# Fitting a helical minibinder to the surface of FlbT

How does a small protein hold on to a surface that is partly oily and partly charged? That is the problem posed by this site on the flagellar biosynthesis repressor FlbT, from Sphingomonadales. It is mostly helical, with aliphatic side chains and methionines lying among acidic, basic and neutral polar groups. Covering a nonpolar group usually pays, but a polar group that loses its water needs a partner in return.

The target sequence: MTLRISLRPGEKVIVNGAVLSAVGRTELAVESKAAILRGREIMSPAEADTPARLLYFHTMMAYIDAESSEAHQDRIIEALRNVSALLRTPEASVATMSFARNVAAMQYYRALGDCRQLMRLEDELLADAQPEQAA

The starting binder, 90 residues long: SREKVKKYLKFLFKLTLFRIKFFLYQNPGLGYEVKLKALEGEIATFRKAASSIIESYGYSKDDPDFKELAESYVARLREGFEEVVEELAQ

Here is the predicted structure of the unmutated complex.
């Protein structure tokens, strides 16, 4: 199946680790197997500042950069332990187990979905842990 | 390459061990027999995933070196299980 990508000017796509920006309106057909991430699926290193975001970031890097995947694999394990220590609700536990299953099956794109769920739960926890200050 | 397969099997082992320990820490009150059934399920899943990884890189799932390595990880999964069970029993 051929993946088709439409990009507006300035939109980004990562293809096998290469960052591409559309100068103008562009349509691409992906003719062979490749690791593809688009737009808001791309996380910058600066954004990876929480356990769940670190999990997302290193999973993303393992997905798109096969040559350095071993280093990111170790970081994934570390981040997974930190996320599981932070997020202990049943919903978080289901997402954590799903993530580990998806990565084990080499389903990295699906694992990024689990990371987004964990990030949402993490954001809820952190918001609750920072009570409003009496003014 | 064979090194990439070995590295991925190690990663698979670490993920599986994480799942086993996570299950045990979340369910300290379950009976040993229930915990053991979960372990055996995780081992079965590990073996299937290991075979798939080996084949995805173009090797035989019956390759003696990969098979030996995978079974050494199974032994380590059992050891990790027992360590946590002992820890939780205090």
């Amino acid at each position: 199946m051929t993946l088709r990508i439409s990009l507006r000017p300035g939109e980004k796509v990562i293809v096998n680790g290469a960052v591409l920006s559309a100068v103008g309106r562009t349509e691409l057909a992906v003719e062979s197997k490749a690791a593809i991430l688009r737009g808001r699926e791309i996380m910058s290193p600066a954004e990876a500042d929480t356990p769940a975001r670190l999990l997302y970031f290193h999973t993303m890097m393992a997905y798109i950069d096969a040559e350095s995947s071993e280093a990111h694999q170790d970081r994934i394990i570390e981040a997974l332990r930190n996320v599981s220590a932070l997020l202990r609700t049943p919903e978080a536990s289901v997402a954590t187990m799903s993530f580990a299953r998806n990565v084990a099956a080499m389903q990295y794109y699906r694992a990024l979905g689990d990371c987004r769920q964990l990030m949402r739960l993490e954001d809820e926890l952190l918001a609750d842990a920072q009570p409003e200050q009496a003014a | 390459s064979r090194e990439k397969v070995k590295k991925y099997l190690k990663f698979l082992f670490k993920l599986t061990l994480f799942r086993i320990k996570f299950f045990l820490y979340q369910n300290p009150g379950l009976g040993y027999e229930v915990k053991l059934k979960a372990l055996e399920g995780e081992i079965a899943t590990f073996r299937k995933a290991a075979s798939s990884i080996i084949e995805s890189y173009g090797y035989s799932k019956d390759d003696p070196d990969f098979k030996e390595l995978a079974e050494s990880y199974v032994a380590r999964l059992r050891e990790g299980f027992e360590e946590v069970v002992e820890e939780l029993a205090q």

All the structures and outcomes here come from computation, and no affinity has been measured. Each mutant of the binder is compared with the parent, meaning the best design up to that point.

## The middle of helix 1

Consider F11, on the binder's first helix, whose ring lies against the target's Q73, I76, I77 and V103. Is predicted binding preserved, improved or reduced following F11->H?

Reduced, and by a lot. The mutant cannot be placed on the target with confidence, so there are no new contacts to read. Histidine keeps a flat ring, but a smaller and more polar one, which probably suits the isoleucines and valine poorly.

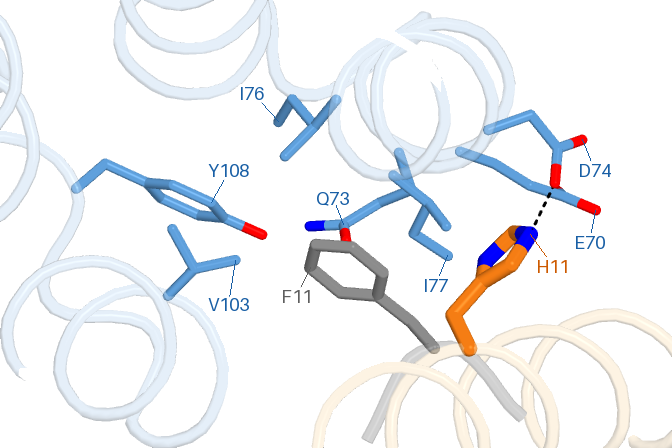
F11->H, with the old side chain in gray, the new one in orange, and target residues including Q73, I76, I77 and V103 in blue. Here and below, any dashes link polar atoms that lie close in one sampled model; a bond that most other predictions lack is treated as absent in the text.

Suppose the same ring, beside the target's I76 and I77, gives way to aspartate. What is the predicted effect of F11->D on binding?

Negative, and strongly so. Again no trustworthy complex emerges. A short carboxylate would cover little of the patch, and taking a charge out of water to set it among hydrocarbons is likely to be costly.

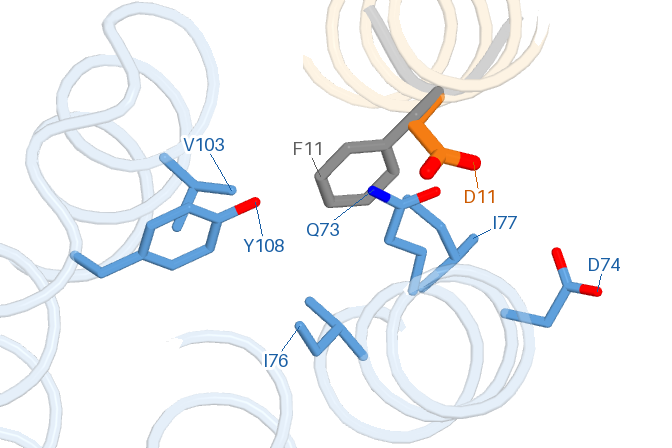
F11->D, overlaid on the parent's pose, with the target's Q73, D74, I76, I77 and V103.

One turn along the helix, the binder's L15 touches the target's I77, V103 and A104. Would you expect L15->G to favour or disfavour binding?

It heavily disfavours predicted binding, and the mutant's position on the target is uncertain. Glycine removes the whole side chain and also tends to loosen a helix. Either could account for the loss.

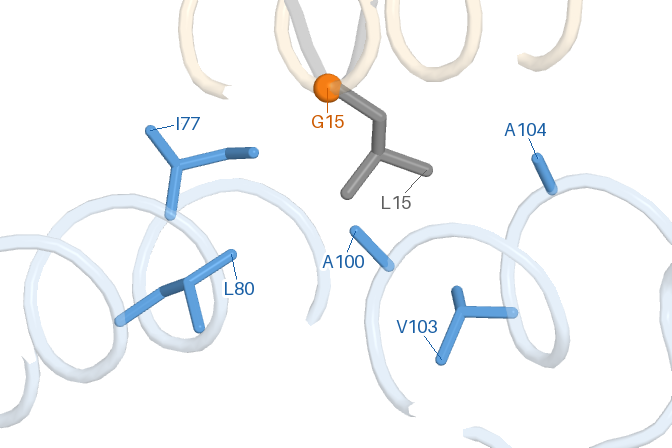
L15->G, overlaid on the parent's pose, with the target's I77, A100, V103 and A104.

Now put the largest side chain where that leucine meets the target's I77, V103 and A104. Can you tell whether L15->W improves or worsens modelled binding?

It worsens it greatly, leaving no reliable arrangement of the two chains. The indole is hydrophobic, but it may be too bulky to fit between the helices. The starting design is still the parent.

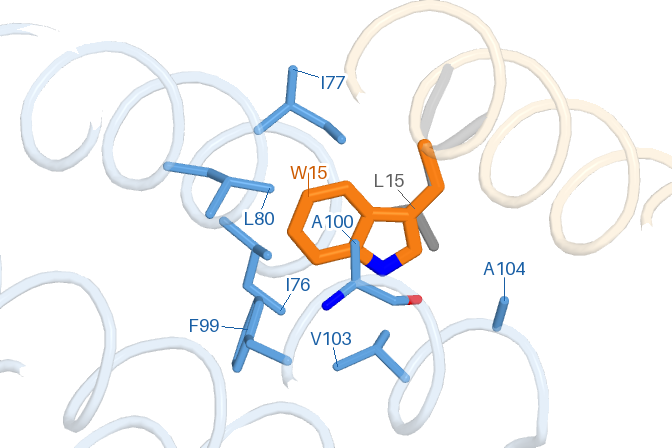
L15->W, overlaid on the parent's pose, with the target's I77, L80, F99, V103 and A104.

## Helix 2

The binder's A38 sits on its second helix and has no consistent contact with the target. Does A38->F leave predicted binding preserved, improved or reduced?

Improved. The new ring just grazes the target's M97, and methionine is generally a good partner for an aromatic side chain. So light a touch may not be the whole explanation. This mutant becomes the parent, and F38 is carried forward.

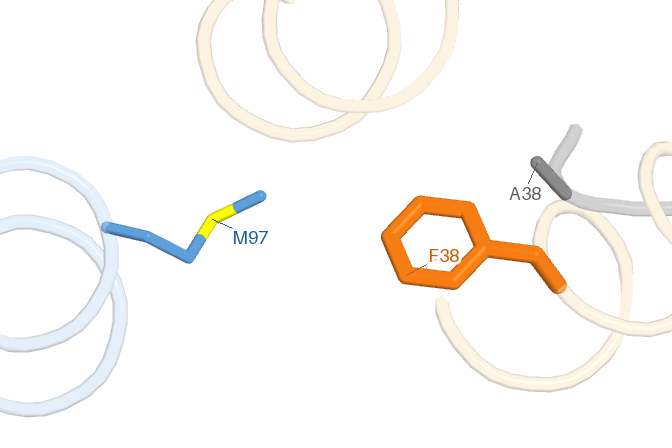
A38->F beside the target's M97.

## Along the contact face of helix 1

Near the start of helix 1, the binder's K7 rests against the target's E70 and forms a salt bridge with it. What, does K7->R do to computed binding?

Nothing of note: the effect is neutral. Arginine keeps both the contact and the salt bridge, which suggests that either long, positive side chain serves here. The parent keeps K7.

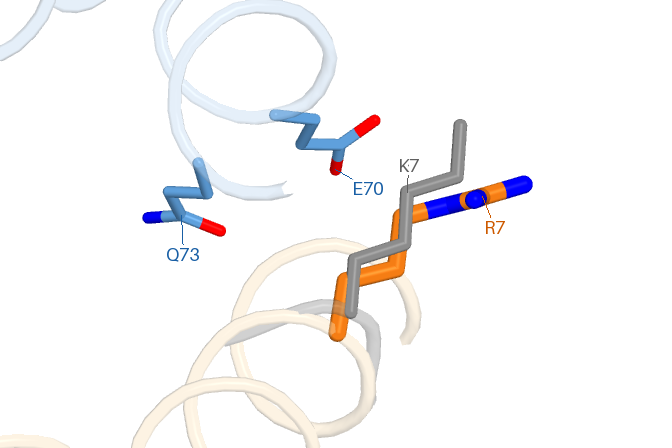
K7->R with the target's E70 and Q73.

Farther along, the binder's F18 covers the target's L80, S84, T96 and A100. Is F18->P predicted to favour or disfavour binding?

It disfavours it severely, and no dependable bound structure results. Proline lacks the backbone NH that a helix uses for hydrogen bonding, so it probably distorts helix 1 as well as removing the aromatic ring.

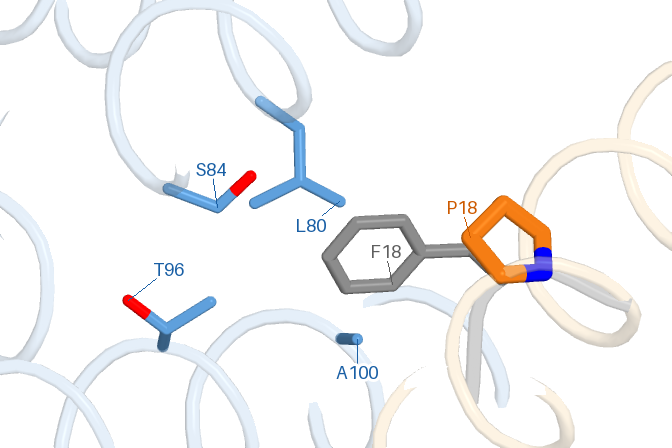
F18->P, overlaid on the parent's pose, with the target's L80, S84, T96 and A100.

Next door, the binder's R19 lies along the target's M97, A100 and R101, which brings two positive charges close together. Does R19->A improve or worsen predicted binding?

Neither; it looks neutral. Alanine still touches M97, and the binder's E42 now forms a salt bridge with the target's R101. More comfortable electrostatics may offset the lost packing. R19 stays in the parent.

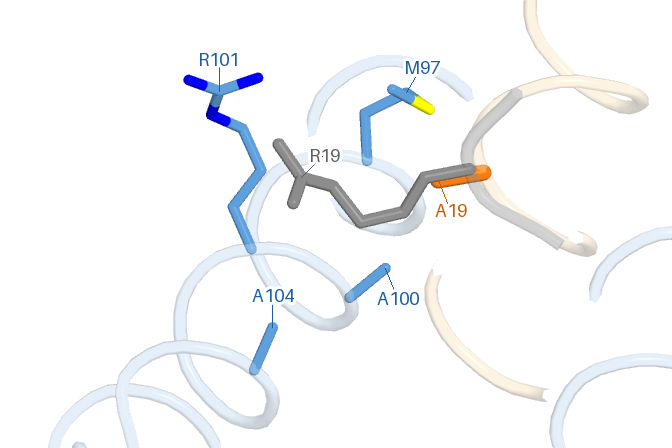
R19->A with the target's M97, A100, R101 and A104.

Return to the binder's L15, seated against the target's I77, V103 and A104. Is modelled binding preserved, improved or reduced after L15->F?

Sharply reduced, with no convincing placement on the target. Phenylalanine is about as hydrophobic as leucine, so shape is the likelier problem. Like tryptophan, it offers a rigid, flat ring where a compact branched chain seems to fit.

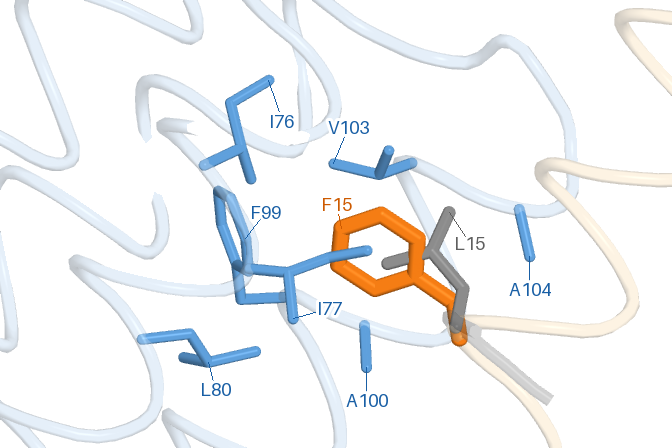
L15->F with the target's I77, L80, A100, V103 and A104.

The binder's F11 still meets the target's Q73, I76, I77 and V103. With F38 now in the parent, what is the predicted effect of F11->H?

Negative, again by a wide margin. This time the contacts can be read: histidine reaches Q73 and I77 but loses I76 and V103. That supports the inference that the larger, nonpolar ring is needed to cover this patch.

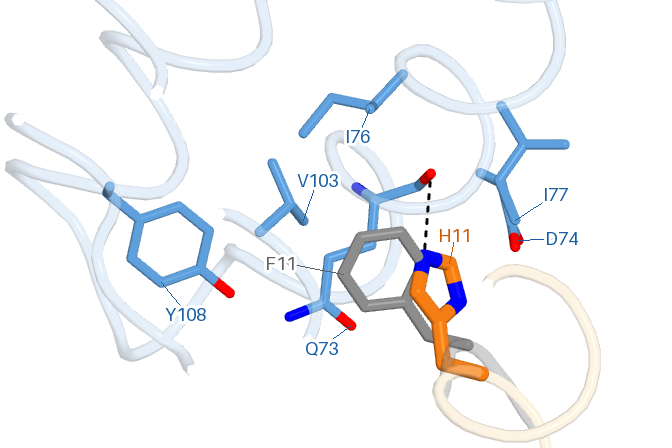
F11->H with the target's Q73, I76, I77, V103 and Y108.

A turn earlier, the binder's Y8 makes a hydrogen bond to Y108, in a loop of the target. Should we expect Y8->I to favour or disfavour binding?

In the prediction it does neither. Isoleucine gives up that bond and only brushes the target's M106, while the binder's R19 gains a hydrogen bond to the backbone of the target's A100. The tyrosine's bond may be worth little, or the new one may compensate. The parent retains Y8.

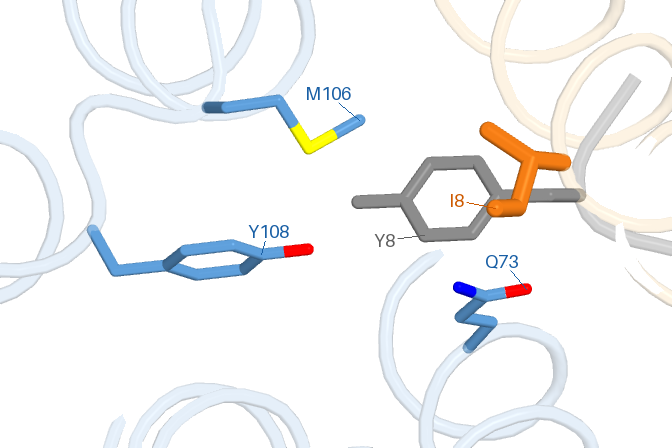
Y8->I with the target's Q73, M106 and Y108.

## Facing the target's D74, I77 and L80

The binder's K14 forms a salt bridge with the target's D74 and leans on I77. Can you say whether K14->Q improves or worsens computed binding?

It improves it. Glutamine keeps the contact with I77, although the salt bridge is gone, so the contacts alone do not explain the gain. Perhaps the ion pair does not repay the cost of partly removing lysine's charge from water. Q14 joins F38 in the parent.

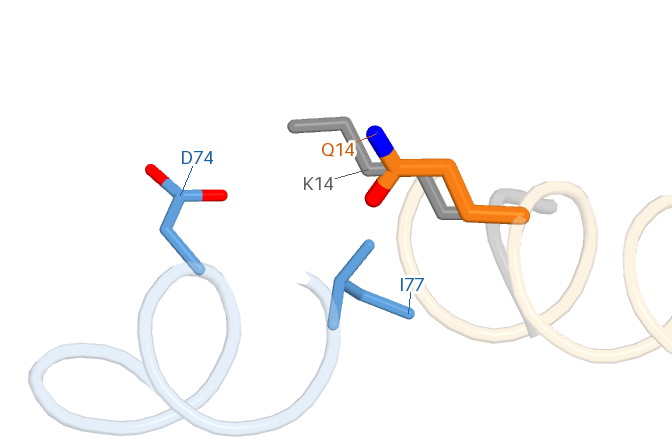
K14->Q with the target's D74 and I77.

In this parent, the binder's F18 touches the target's L80, R81, S84 and T96. Is predicted binding preserved, improved or reduced by F18->L?

Greatly reduced. Leucine contacts I77, L80 and R81 but no longer reaches S84 or T96. The binder's F22 also trades the target's S93 for L80, and the binder's Q26 loses its hydrogen bond to S93. The ring at position 18 apparently helps to seat this whole end of the helix.

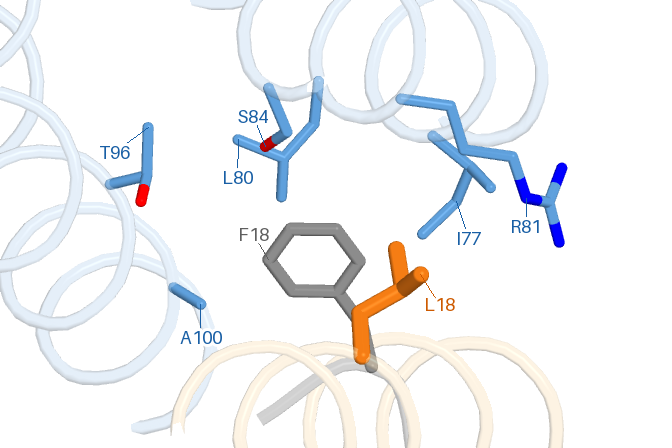
F18->L with the target's I77, L80, R81, S84 and T96.

The binder's L15 now contacts the target's A100 along with I77, V103 and A104. What is the effect of L15->A on modelled binding?

Negative, and the loss is large. Alanine only skims I77, A100 and A104. The binder's K7 gains a salt bridge to the target's E70, and its Y8 gains contact with the target's M106, but these do not make up the difference. Since alanine suits a helix well, the missing bulk is the likely cause.

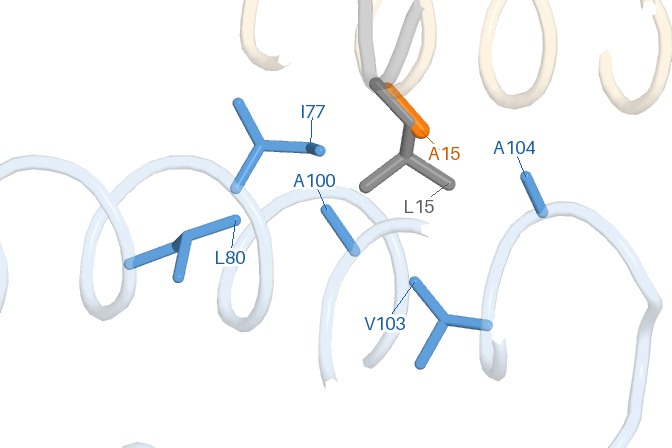
L15->A with the target's I77, A100, V103 and A104.

Take the binder's F18 again, against the target's L80, R81, S84 and T96. Does F18->R favour or disfavour predicted binding?

It strongly disfavours it, and the binder finds no well-defined seat. Arginine would bring a positive charge next to nonpolar L80 and the already positive R81, probably a poor match for both.

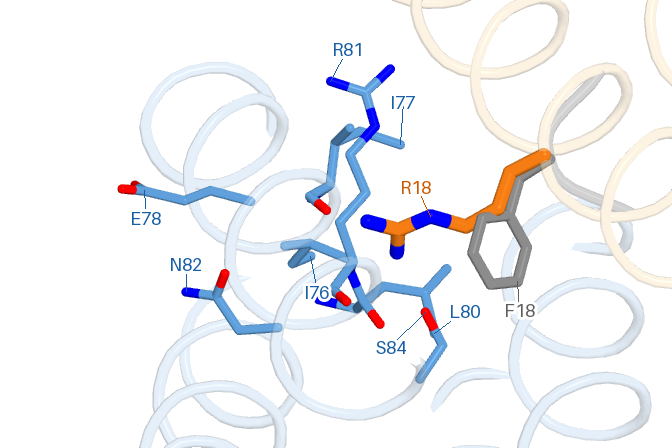
F18->R, overlaid on the parent's pose, with the target's I77, L80, R81 and S84.

## Across both helices

On helix 2, the binder's F38 now rests against the target's M97. Is F38->L expected to improve or worsen binding?

It worsens predicted binding, though less drastically than the mutations at position 18. Leucine makes no lasting contact with the target, just as the original alanine makes none. The ring's longer reach toward M97 therefore seems to matter, and F38 stays.

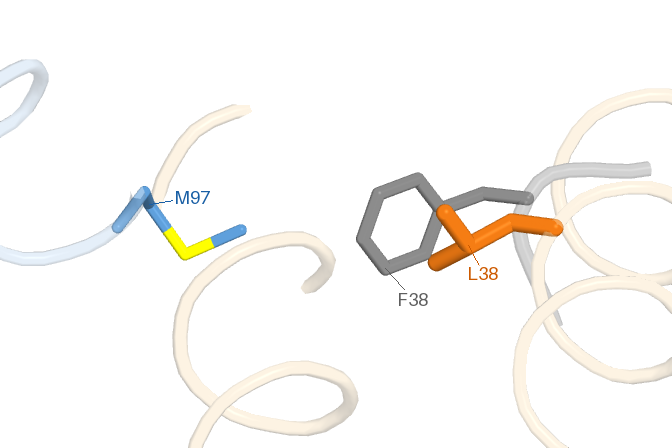
F38->L beside the target's M97.

Back on helix 1, the binder's F18 has polar neighbours in the target's R81, S84 and T96, as well as nonpolar L80. Is computed binding preserved, improved or reduced following F18->N?

Reduced, and steeply. The complex is too uncertain for contacts to be assigned. Asparagine is short and polar, and it presumably cannot span the surface that the ring covers.

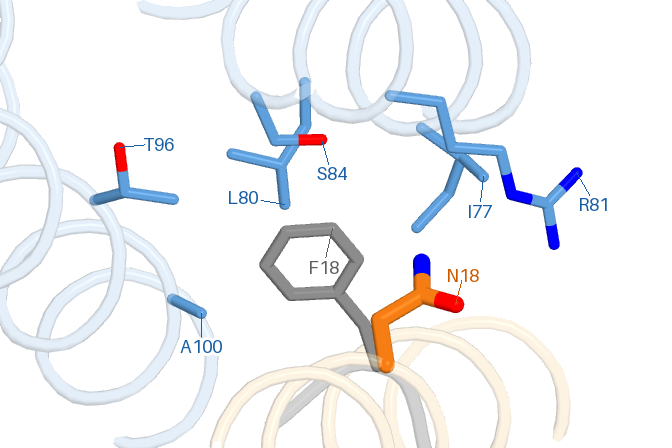
F18->N, overlaid on the parent's pose, with the target's L80, R81, S84 and T96.

The binder's Q14 lies against the target's I77. What is the predicted effect of Q14->F on binding?

Negative, by a large margin. Phenylalanine still touches I77 but adds no new partner, and the binder's R19 loses its hydrogen bond to the backbone of the target's M97. These changes hardly explain so large a drop. A bulky nonpolar ring may sit badly near the target's charged D74 and R81.

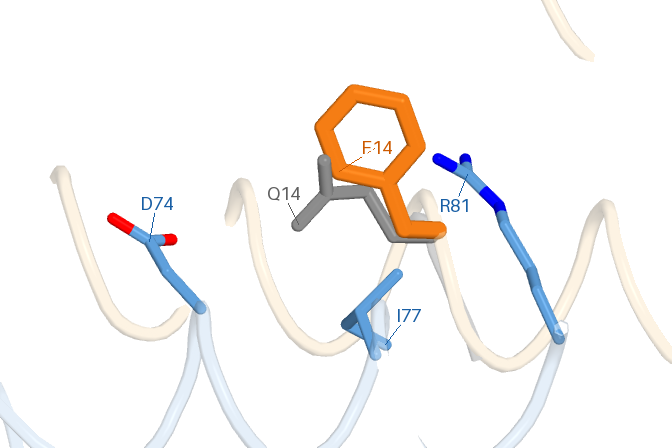
Q14->F with the target's D74, I77 and R81.

On helix 2, the binder's A49 makes only glancing contact with the target's A104. Would you say that A49->N favours or disfavours binding?

It favours predicted binding. Asparagine hydrogen-bonds to the backbone of A104 and nestles against both A104 and A105, although the binder's F18 loses contact with the target's R81. The gain plausibly comes from an amide that extends far enough to meet a backbone partner. N49 is carried forward.

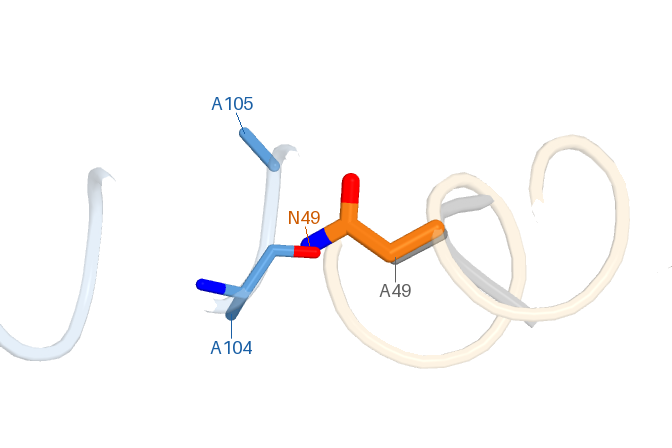
A49->N with the target's A104 and A105.

## The whole interface

The best design overall carries K14->Q/A38->F/A49->N. Its predicted binding is far better than that of the start, and its interface is modelled with confidence.

Its sequence: SREKVKKYLKFLFQLTLFRIKFFLYQNPGLGYEVKLKFLEGEIATFRKNASSIIESYGYSKDDPDFKELAESYVARLREGFEEVVEELAQ

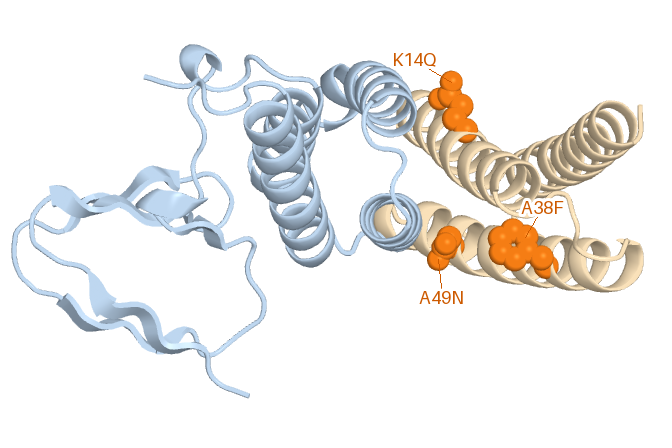
The final complex, with the target in pale blue, the binder in pale orange, and the side chains that differ from the start as orange spheres.

So what does FlbT want from a binder? Above all, the predictions favour a hydrophobic ridge of the proper shape on helix 1. Phenylalanine at 11 covers the target's I76, I77 and V103, leucine at 15 fits among its I77, A100, V103 and A104, and phenylalanine at 18 spans its L80, S84 and T96. They disfavour polar or charged residues at 11 and 18, proline or even leucine at 18, and both tiny and aromatic side chains at 15. The binder's F22 and Q26 extend the interface to the target's S93, though no mutant tests them directly.

Around that ridge, the predictions favour neutral, polar glutamine at 14 over lysine and especially over phenylalanine. On helix 2 they favour an aromatic ring at 38 that reaches the target's M97, and an amide at 49 that meets the backbone of the target's A104. Binder positions 7, 8 and 19 each tolerate the one replacement tried, so a salt bridge or hydrogen bond seen in a model should not be assumed essential. The designs predicted to bind best keep F11, L15 and F18 intact and adjust the side chains around them.